# Design review: a minibinder against a thymidylate kinase-like protein

Target, a Mesorhizobium thymidylate kinase-like domain-containing protein (possibly one domain of it): MGRTIVAFDGPRGVGKSSLLPQVISLLADRGQQYELFSNVESSSLNTLIRKLASSATPGLTLSLALSTARAELIESNMGNLLLDRFVLSGLVYQPISGVDQDFVYASNAPLLEGVTTVALEITAMELGKRRRSRGPMRSDFFKDRLDIETEISLFAERAEFLRSKGHVVITLDAGGTIEDTAMNAVNLITACGQCHE

Starting minibinder, 83 residues: QGLSHTEMVEAQFRRFMSEEDNEKAKAMIREELGDVYSEDELDVFFDLLEEFKENNKGKPDPTFEQFQDFAILEAELGDLDSV

Structure prediction before any mutation:
């Protein structure tokens, strides 16, 4: 295993779409080549998964399709990977539609071997500011279904759950500027090359 | 004192799902919610409604909770936009 895999997970609107391109660029400046993947957009199952997600009963079938897409991503790509959401996001979002959390973990746990999970941390106040500044999101109409405080708490709780199972999970403060967060992420990634030994 | 925000959104979901003519339903929703939401916000809402309705055509009555779950689970899927 000569490759490094780092997954970035966090609540909606935390800034990953701005953060990860900067992280890729900074790593390249240091001579380190990483490919950026999303477990759904990068998957041969993308169209199926999106259809399942928009169906009235997305439950277990969607969960298994997402697990398959995660496995495909890890097994089909041999280089260094930055993942835009991975198992931690699945542990937060999939149980909302009634899928057993222990099943989501058990079906995805083997995929975390050699993966560093970066759990992006942010205050509810700062996340609220970021969501307002980025314009309308489809989920804005359903804040009562999963509010900011609950979403942040679920990411923190499920990150600690993964850590308690022996997985490498590192918290990264995302409350500062995107530039500061990207530099901190690069330093973390560079240092973390020995975390799995 | 009327409906909560969530109850207003649910009422418009039910209207859209029951109306065969999507453009007629959108016009009615704009009249009801135009003072509460901007045009950009309503356009996002309509895109979500159309996608959900199309993907559940011919199925038993989908619930508002299932519609809410769809919008939230999108976070895990990533957007189809270029970022």
């Amino acid at each position: 295993m000569g490759r490094t895999i780092v997954a970035f997970d966090g609540p909606r609107g935390v800034g990953k779409s701005s953060l990860l391109p900067q992280v890729i660029s900074l790593l390249a400046d240091r001579g380190q080549q990483y490919e950026l993947f999303s477990n759904v957009e990068s998957s041969s199952l993308n169209t199926l998964i999106r259809k399942l997600a928009s169906s009235a009963t997305p439950g277990l079938t969607l969960s298994l399709a997402l697990s398959t897409a995660r496995a495909e991503l890890i097994e089909s790509n041999m280089g260094n990977l930055l993942l835009d959401r991975f198992v931690l996001s699945g542990l937060v979002y999939q149980p909302i539609s009634g899928v057993d959390q222990d099943f989501v973990y058990a079906s995805n746990a083997p995929l975390l071997e050699g993966v560093t999970t970066v759990a992006l941390e942010i205050t509810a106040m700062e996340l609220g500011k970021r969501r307002r500044s980025r314009g309308p999101m489809r989920s804005d109409f359903f804040k009562d279904r999963l509010d900011i405080e609950t979403e942040i708490s679920l990411f923190a709780e499920r990150a600690e759950f993964l850590r308690s199972k022996g997985h490498v999970v590192i918290t990264l403060d995302a409350g500062g500027t995107i530039e500061d967060t990207a530099m901190n992420a690069v330093n973390l990634i560079t240092a973390c090359g020995q975390c799995h030994e | 004192q009327g409906l909560s925000h969530t109850e207003m959104v649910e009422a418009q979901f039910r209207r859209f799902m029951s109306e065969e003519d999507n453009e007629k339903a959108k016009a009615m929703i704009r009249e009801e919610l135009g003072d509460v939401y901007s045009e950009d916000e309503l356009d996002v809402f309509f895109d979500l409604l159309e996608e959900f309705k199309e993907n559940n055509k011919g199925k038993p009555d989908p619930t508002f909770e299932q519609f809410q779950d769809f919008a939230i689970l999108e976070a895990e899927l990533g957007d189809l936009d270029s970022v």

The starting binder met the target mainly through its third and fourth helices. Binder E76 reached among target R70, S89, G90, Y93 and Q94, while several hydrophobic side chains lay against a target loop carrying R138, F141, F142 and R145. The end of the third helix hydrogen-bonded to target S54 through A56. All complex structures and binding effects described here were computed, not measured.

## 1. Positions 64 and 65

The first design changed F to L at position 64 and E to W at position 65, in the fourth helix. F64 had rested on target F142, and E65 had formed a salt bridge with target R145.

In this variant, the binder's predicted hold on the target was weaker, and the changes were dropped. L64 made no lasting contact, while W65 lay against target R145 and hydrogen-bonded to it through the backbone. Losing the aromatic contact, the charge pair or both may have been responsible.

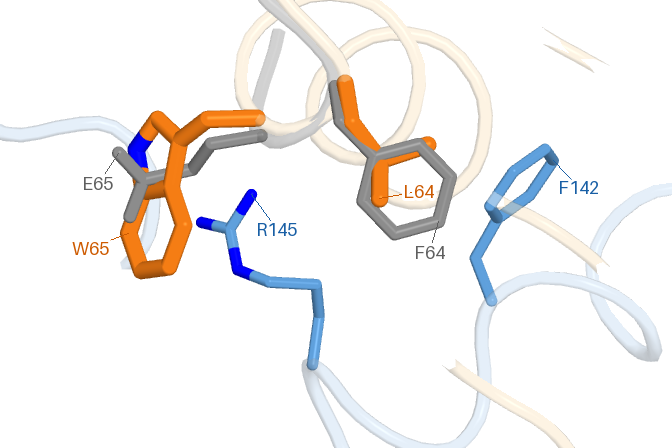
Binder changes F to L at 64 and E to W at 65 beside target F142 and R145, with old side chains gray, new ones orange and target residues blue. Here and below, any dashes link polar atoms that lie close in one sampled model; the text counts only contacts that most of the models share.

## 2. Positions 44 and 48

The third helix took V to I at position 44 and L to A at position 48. V44 had touched target P136, M137 and R138, and L48 had touched target R138 and F142.

Predicted affinity seemed about the same as that of the parent sequence, the best design so far, which was retained. I44 lost target M137 and A48 lost target F142, but both still met target R138, as binder A71 now did. The lost contacts were perhaps dispensable.

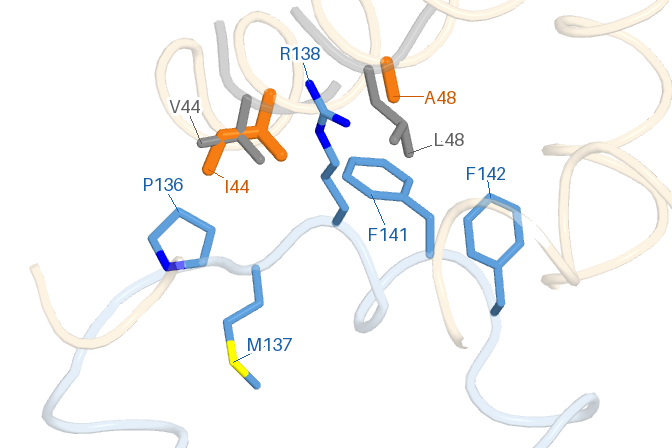
Binder changes V to I at 44 and L to A at 48, with target P136, M137, R138, F141 and F142.

## 3. Positions 37, 79 and 80

This design combined Y to F at position 37, in a loop, with D to G at position 79 and L to F at position 80, in the tail. Y37 had contacted target F141, D79 had grazed target E41 and R50, and L80 had no regular partner.

The computed effect on binding was neutral, and nothing was carried forward. F37 left target F141 and G79 brushed target S38 and D84. F80 met target L36 and made a backbone hydrogen bond to target D84, so gains and losses may have cancelled.

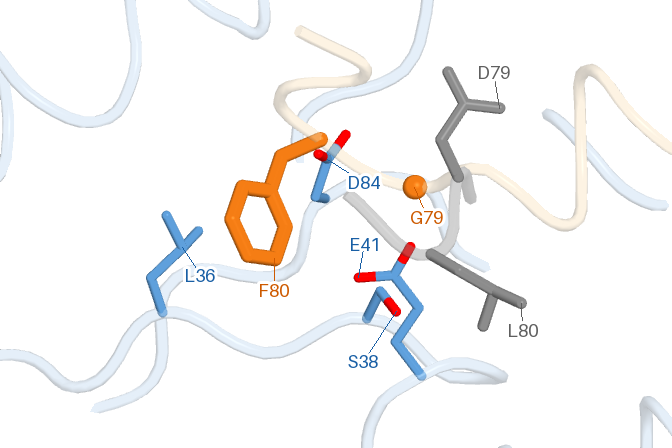
Binder changes D to G at 79 and L to F at 80 near target L36, S38, E41 and D84, with the old binder laid onto the new pose.

## 4. Positions 8 and 71

The changes were M to Q at position 8, in the first helix, and A to I at position 71, in the fourth. M8 had no stable target contact, and A71 had sat against target F142.

Checked in silico, the pair looked like a wash and was not kept. Q8 remained unengaged, while the larger I71 reached target F141 as well. Binder H5 and T6 bonded to target D140, but binder Y37 and E41 lost contacts, possibly offsetting the gains.

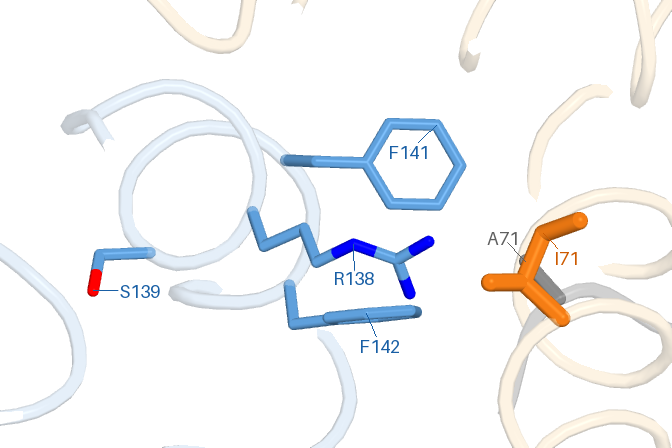
Binder change A to I at 71, with target R138, S139, F141 and F142.

## 5. Positions 47 and 79

Two acids were replaced: D to S at position 47, in the third helix, and D to V at position 79. D47 had only skimmed target R138, and D79 target E41 and R50.

The binder's modelled hold was essentially unchanged, so the parent sequence stood. S47 had no persistent contact and V79 just grazed target R50. Neither acid had formed a salt bridge with the target, which may explain the tolerance.

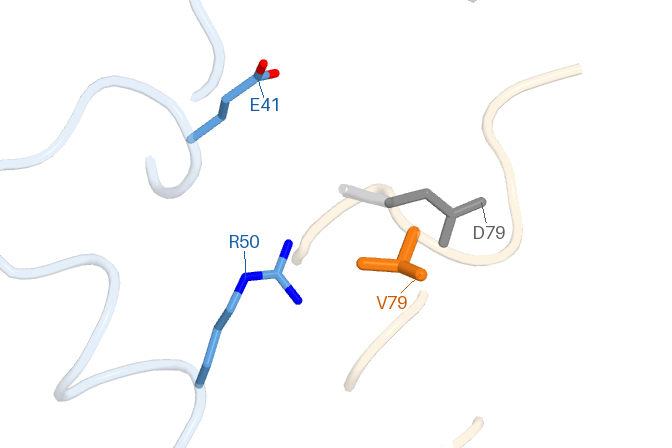
Binder change D to V at 79, with target E41 and R50.

## 6. Positions 56 and 69

This design changed N to T at position 56, in the third helix, and D to N at position 69, in the fourth. N56 had touched target S55 and hydrogen-bonded to the target backbone at S54 and A56. D69 had formed a salt bridge with target R145.

Seemingly, predicted affinity matched that of the parent sequence, which stayed. T56 kept only target S55. N69 hydrogen-bonded to target R145 and touched target S97, suggesting that a neutral amide could stand in for the acid.

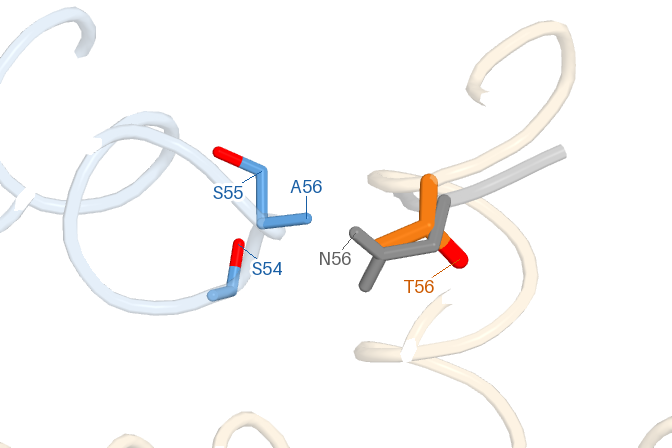
Binder change N to T at 56, with target S54, S55 and A56.

## 7. Positions 56, 59 and 76

The changes were N to Y at position 56, K to S at position 59 and E to H at position 76. N56 and loop residue K59 had hydrogen-bonded to the target's S54 to A56 stretch. E76 had paired with target R70 and hydrogen-bonded to target Q94 and the G90 backbone.

The predicted effect on binding was negative, and all three were discarded. The binder could not be placed reliably, so its new contacts were unknown. Histidine cannot supply glutamate's negative charge, a plausible cause, although the other changes may have contributed.

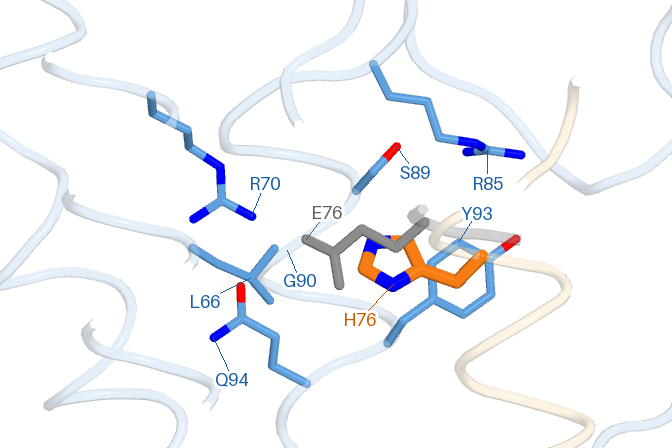
Binder change E to H at 76, with target R70, S89, G90, Y93 and Q94.

## 8. Positions 45, 56 and 67

The third and fourth helices took F to I at position 45, N to L at position 56 and F to I at position 67. F45 had lain against target F141, F67 against target F142, and N56 had bonded to the target backbone.

In silico this looked like a downgrade, and it was set aside. Both isoleucines kept the same partners, while L56 touched target S55 without the hydrogen bonds. Those bonds had also vanished in design 6 without a net penalty, so poorer packing without the rings may have mattered more.

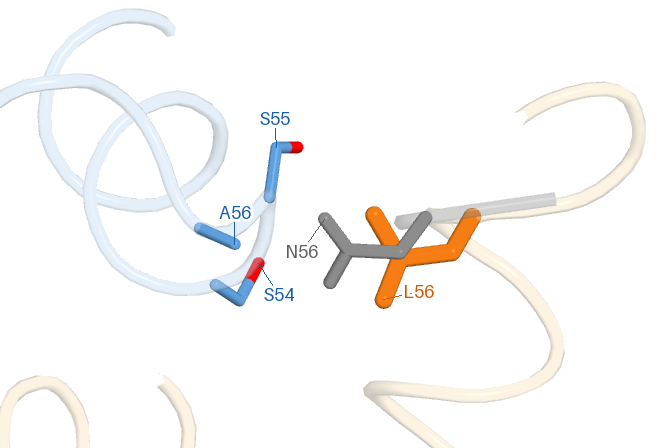
Binder change N to L at 56, with target S54, S55 and A56.

## 9. Positions 69 and 83

Here D to N at position 69 accompanied V to W at position 83, the last residue. D69 had paired with target R145, and V83 had only brushed target S17.

In this variant the predicted hold was stronger, and it became the parent sequence. N69 behaved as in design 6. W83 nestled among target G15, L19, R130, A174, T177, I178 and T181, with a backbone hydrogen bond to target S18. Burying the large indole ring was a likely benefit, though it was never tested alone.

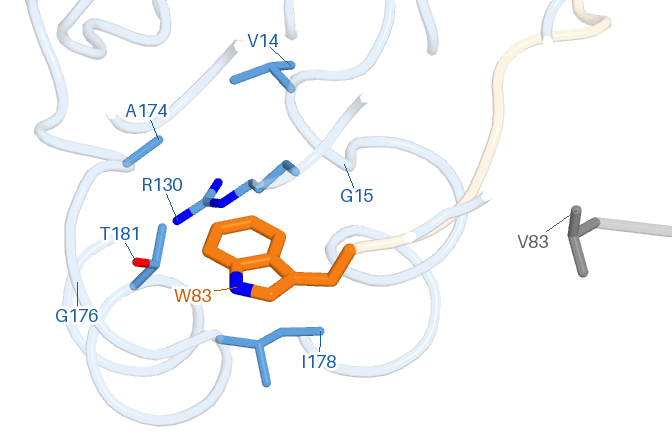
Binder change V to W at 83 near target G15, R130, A174, I178 and T181, with the old binder laid onto the new pose.

## 10. Positions 79, 80 and 83

The tail took D to V at position 79, L to F at position 80 and W to V at position 83. D79 had been unengaged, L80 had grazed target S17, and W83 had occupied the patch just described.

Computed affinity appeared higher than that of the parent sequence, which this design replaced. The binder shifted, and F80 settled against target R12, F141 and F142, its backbone bonding to target R138. V83 made backbone hydrogen bonds to target R134 and R138, while V79 stayed free. The aromatic cluster probably helped, but context seemed to matter, since F80 had landed elsewhere in design 3 with no net gain.

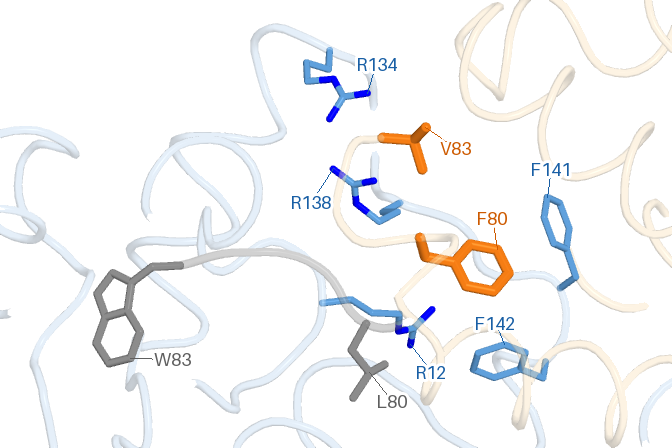
Binder changes L to F at 80 and W to V at 83 near target R12, R134, R138, F141 and F142, with the old binder laid onto the new pose.

## 11. Positions 37 and 65

This design changed Y to F at position 37 and E to K at position 65. Y37 had rested on target F141, and E65 by now only skimmed target R145.

The modelled effect on binding was negative, so neither was kept. F37 left target F141 and merely brushed target M137, while K65 lay against target R145. Adjacent positive charges, the lost ring contact or both could account for the decline.

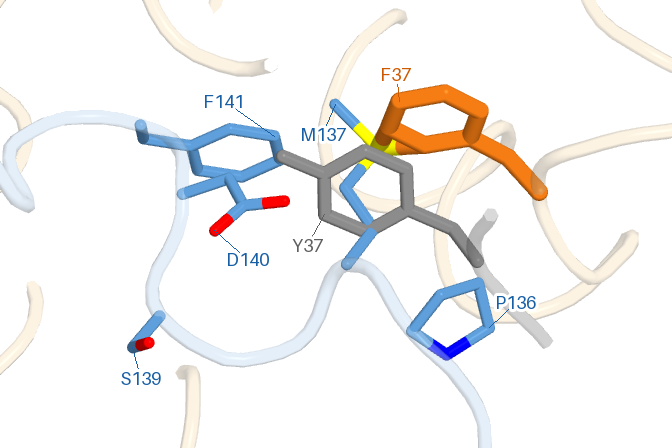
Binder change Y to F at 37, with target P136, M137, S139, D140 and F141.

## 12. Positions 68 and 82

The changes were Q to Y at position 68, in the fourth helix, and S to Y at position 82, in the tail. Q68 had touched target F142 and R145 and hydrogen-bonded to target D144 and the F141 backbone. S82 had grazed target S17.

Checked computationally, this looked like a large downgrade and was dropped. Y68 traded those hydrogen bonds for one to the target R145 backbone, and Y82 made only glancing contacts. The binder moved, and its I72 lost target Y93, F142 and R145. A bulky ring may have fitted poorly where the flexible amide had been.

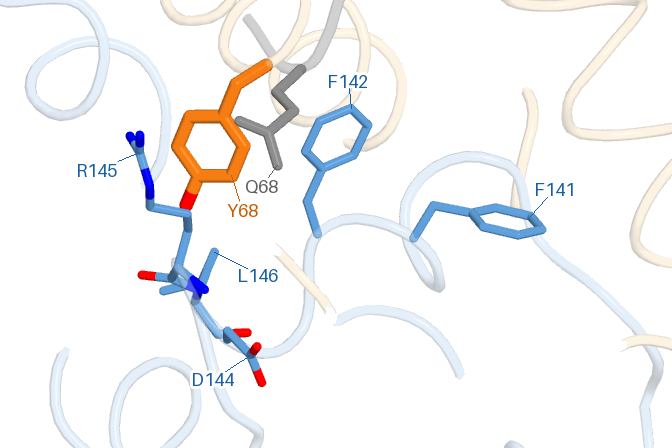
Binder change Q to Y at 68, with target F141, F142, D144, R145 and L146.

## 13. Positions 38, 67 and 77

This design combined S to V at position 38, F to I at position 67 and L to M at position 77. Loop residue S38 had brushed target R134. In the fourth helix, F67 no longer had a regular partner, and L77 had touched target N39 and V40.

The predicted hold was about the same, and the parent sequence remained. V38 grazed target R131, I67 stayed unengaged, and M77 met target V40 and R50. Two peripheral changes and a conservative hydrophobic swap probably altered little overall.

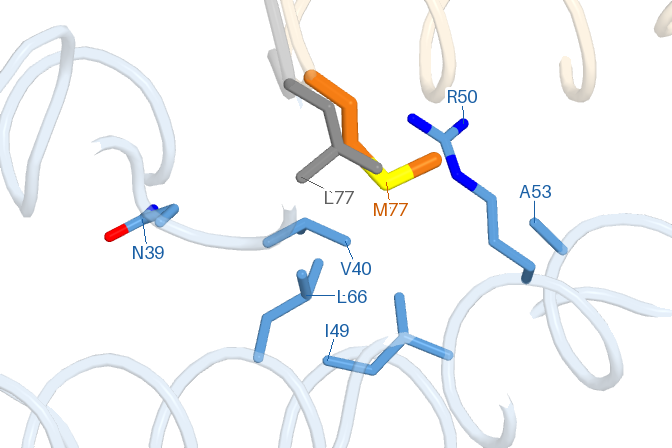
Binder change L to M at 77, with target N39, V40, I49, R50, A53 and L66.

## 14. Positions 41 and 80

The changes were E to F at position 41, in the third helix, and F to L at position 80. Binder E41 had formed a salt bridge with target R131, and F80 had lain among target R12, F141 and F142.

Predicted affinity was seemingly far lower than that of the parent sequence, which was kept. The pose changed, F41 met target F141, and L80 found no lasting partner. Binder E76 also lost its packing against target S89 and G90. This fitted a role for the F80 ring, although the lost salt bridge could have shared the blame.

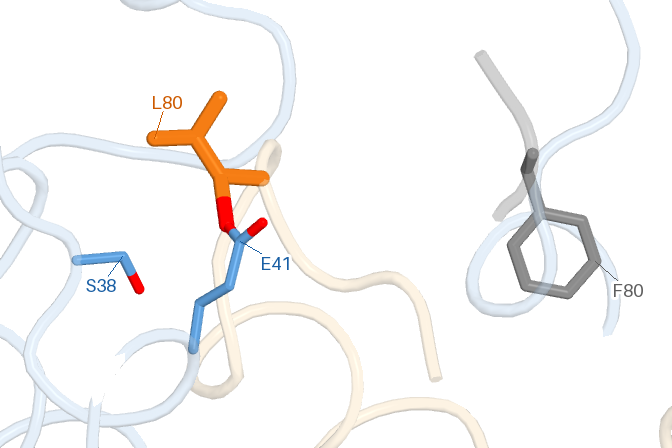
Binder change F to L at 80 near target S38 and E41, with the old binder laid onto the new pose.

## 15. Positions 37 and 74

Here Y to F at position 37 accompanied E to M at position 74, in the fourth helix. Y37 had touched target F141, and E74 had formed a salt bridge with target R50.

The predicted effect on binding was positive, and both changes were kept. F37 lay against target D140 and F141. M74 and binder E51 packed along target R50, whose long side chain offers nonpolar surface as well as charge. Since F37 had also appeared in a neutral and a weaker design, M74 or the combination was the likelier cause, though neither change was isolated.

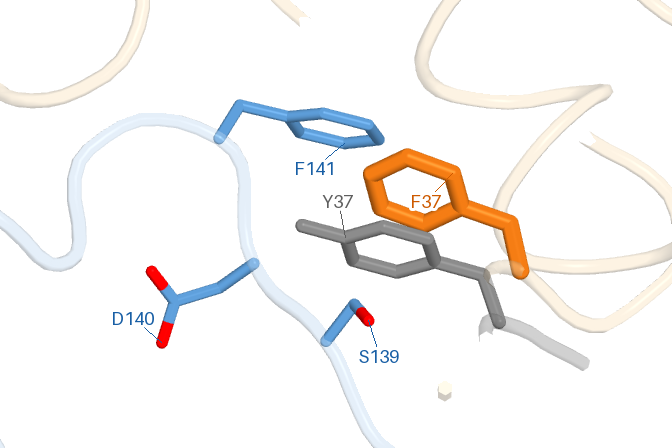
Binder change Y to F at 37, with target S139, D140 and F141.

## The best design and what the target favored

Design 15 was the best overall: QGLSHTEMVEAQFRRFMSEEDNEKAKAMIREELGDVFSEDELDVFFDLLEEFKENNKGKPDPTFEQFQNFAILMAELGVFDSV

It differed from the start by Y to F at position 37, D to N at 69, E to M at 74, D to V at 79 and L to F at 80. Its predicted binding was far better than the starting design's, and its interface was modelled with confidence.

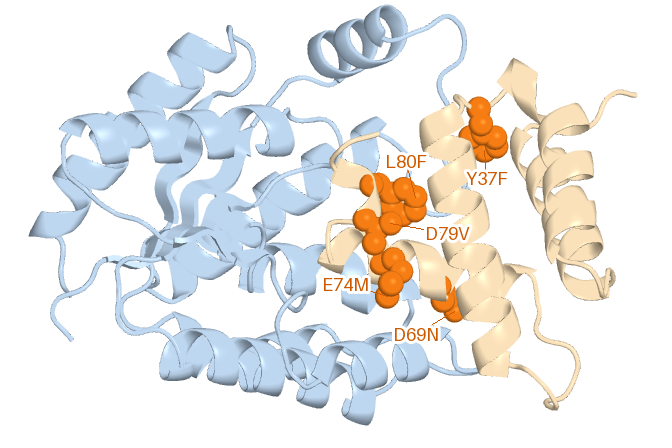
The whole final complex, with the target pale blue, the binder pale orange and side chains that differ from the start as orange spheres.

The predictions favored a fourth helix with glutamate at binder position 76, paired with target R70 and hydrogen-bonded to target Q94. Around it, hydrophobic binder residues F70, I72, L73, M74 and L77 covered target V40, R50, A53, L62, Y93 and I96. Amides at binder 68 and 69 suited target D144 and R145, and rings at binder 37, 45 and 80 gathered around target F141, with F80 also reaching target F142. Binder E51 paired with target R50, and binder D81 with target K16 and R85, though it sat near the like charge of target D84.

The predictions disfavored designs that replaced binder E76, removed the ring at 45 or 80, put tyrosine at 68, or put tryptophan or lysine at 65. Each of these came with other changes, so they are risks to avoid rather than proven single-residue effects.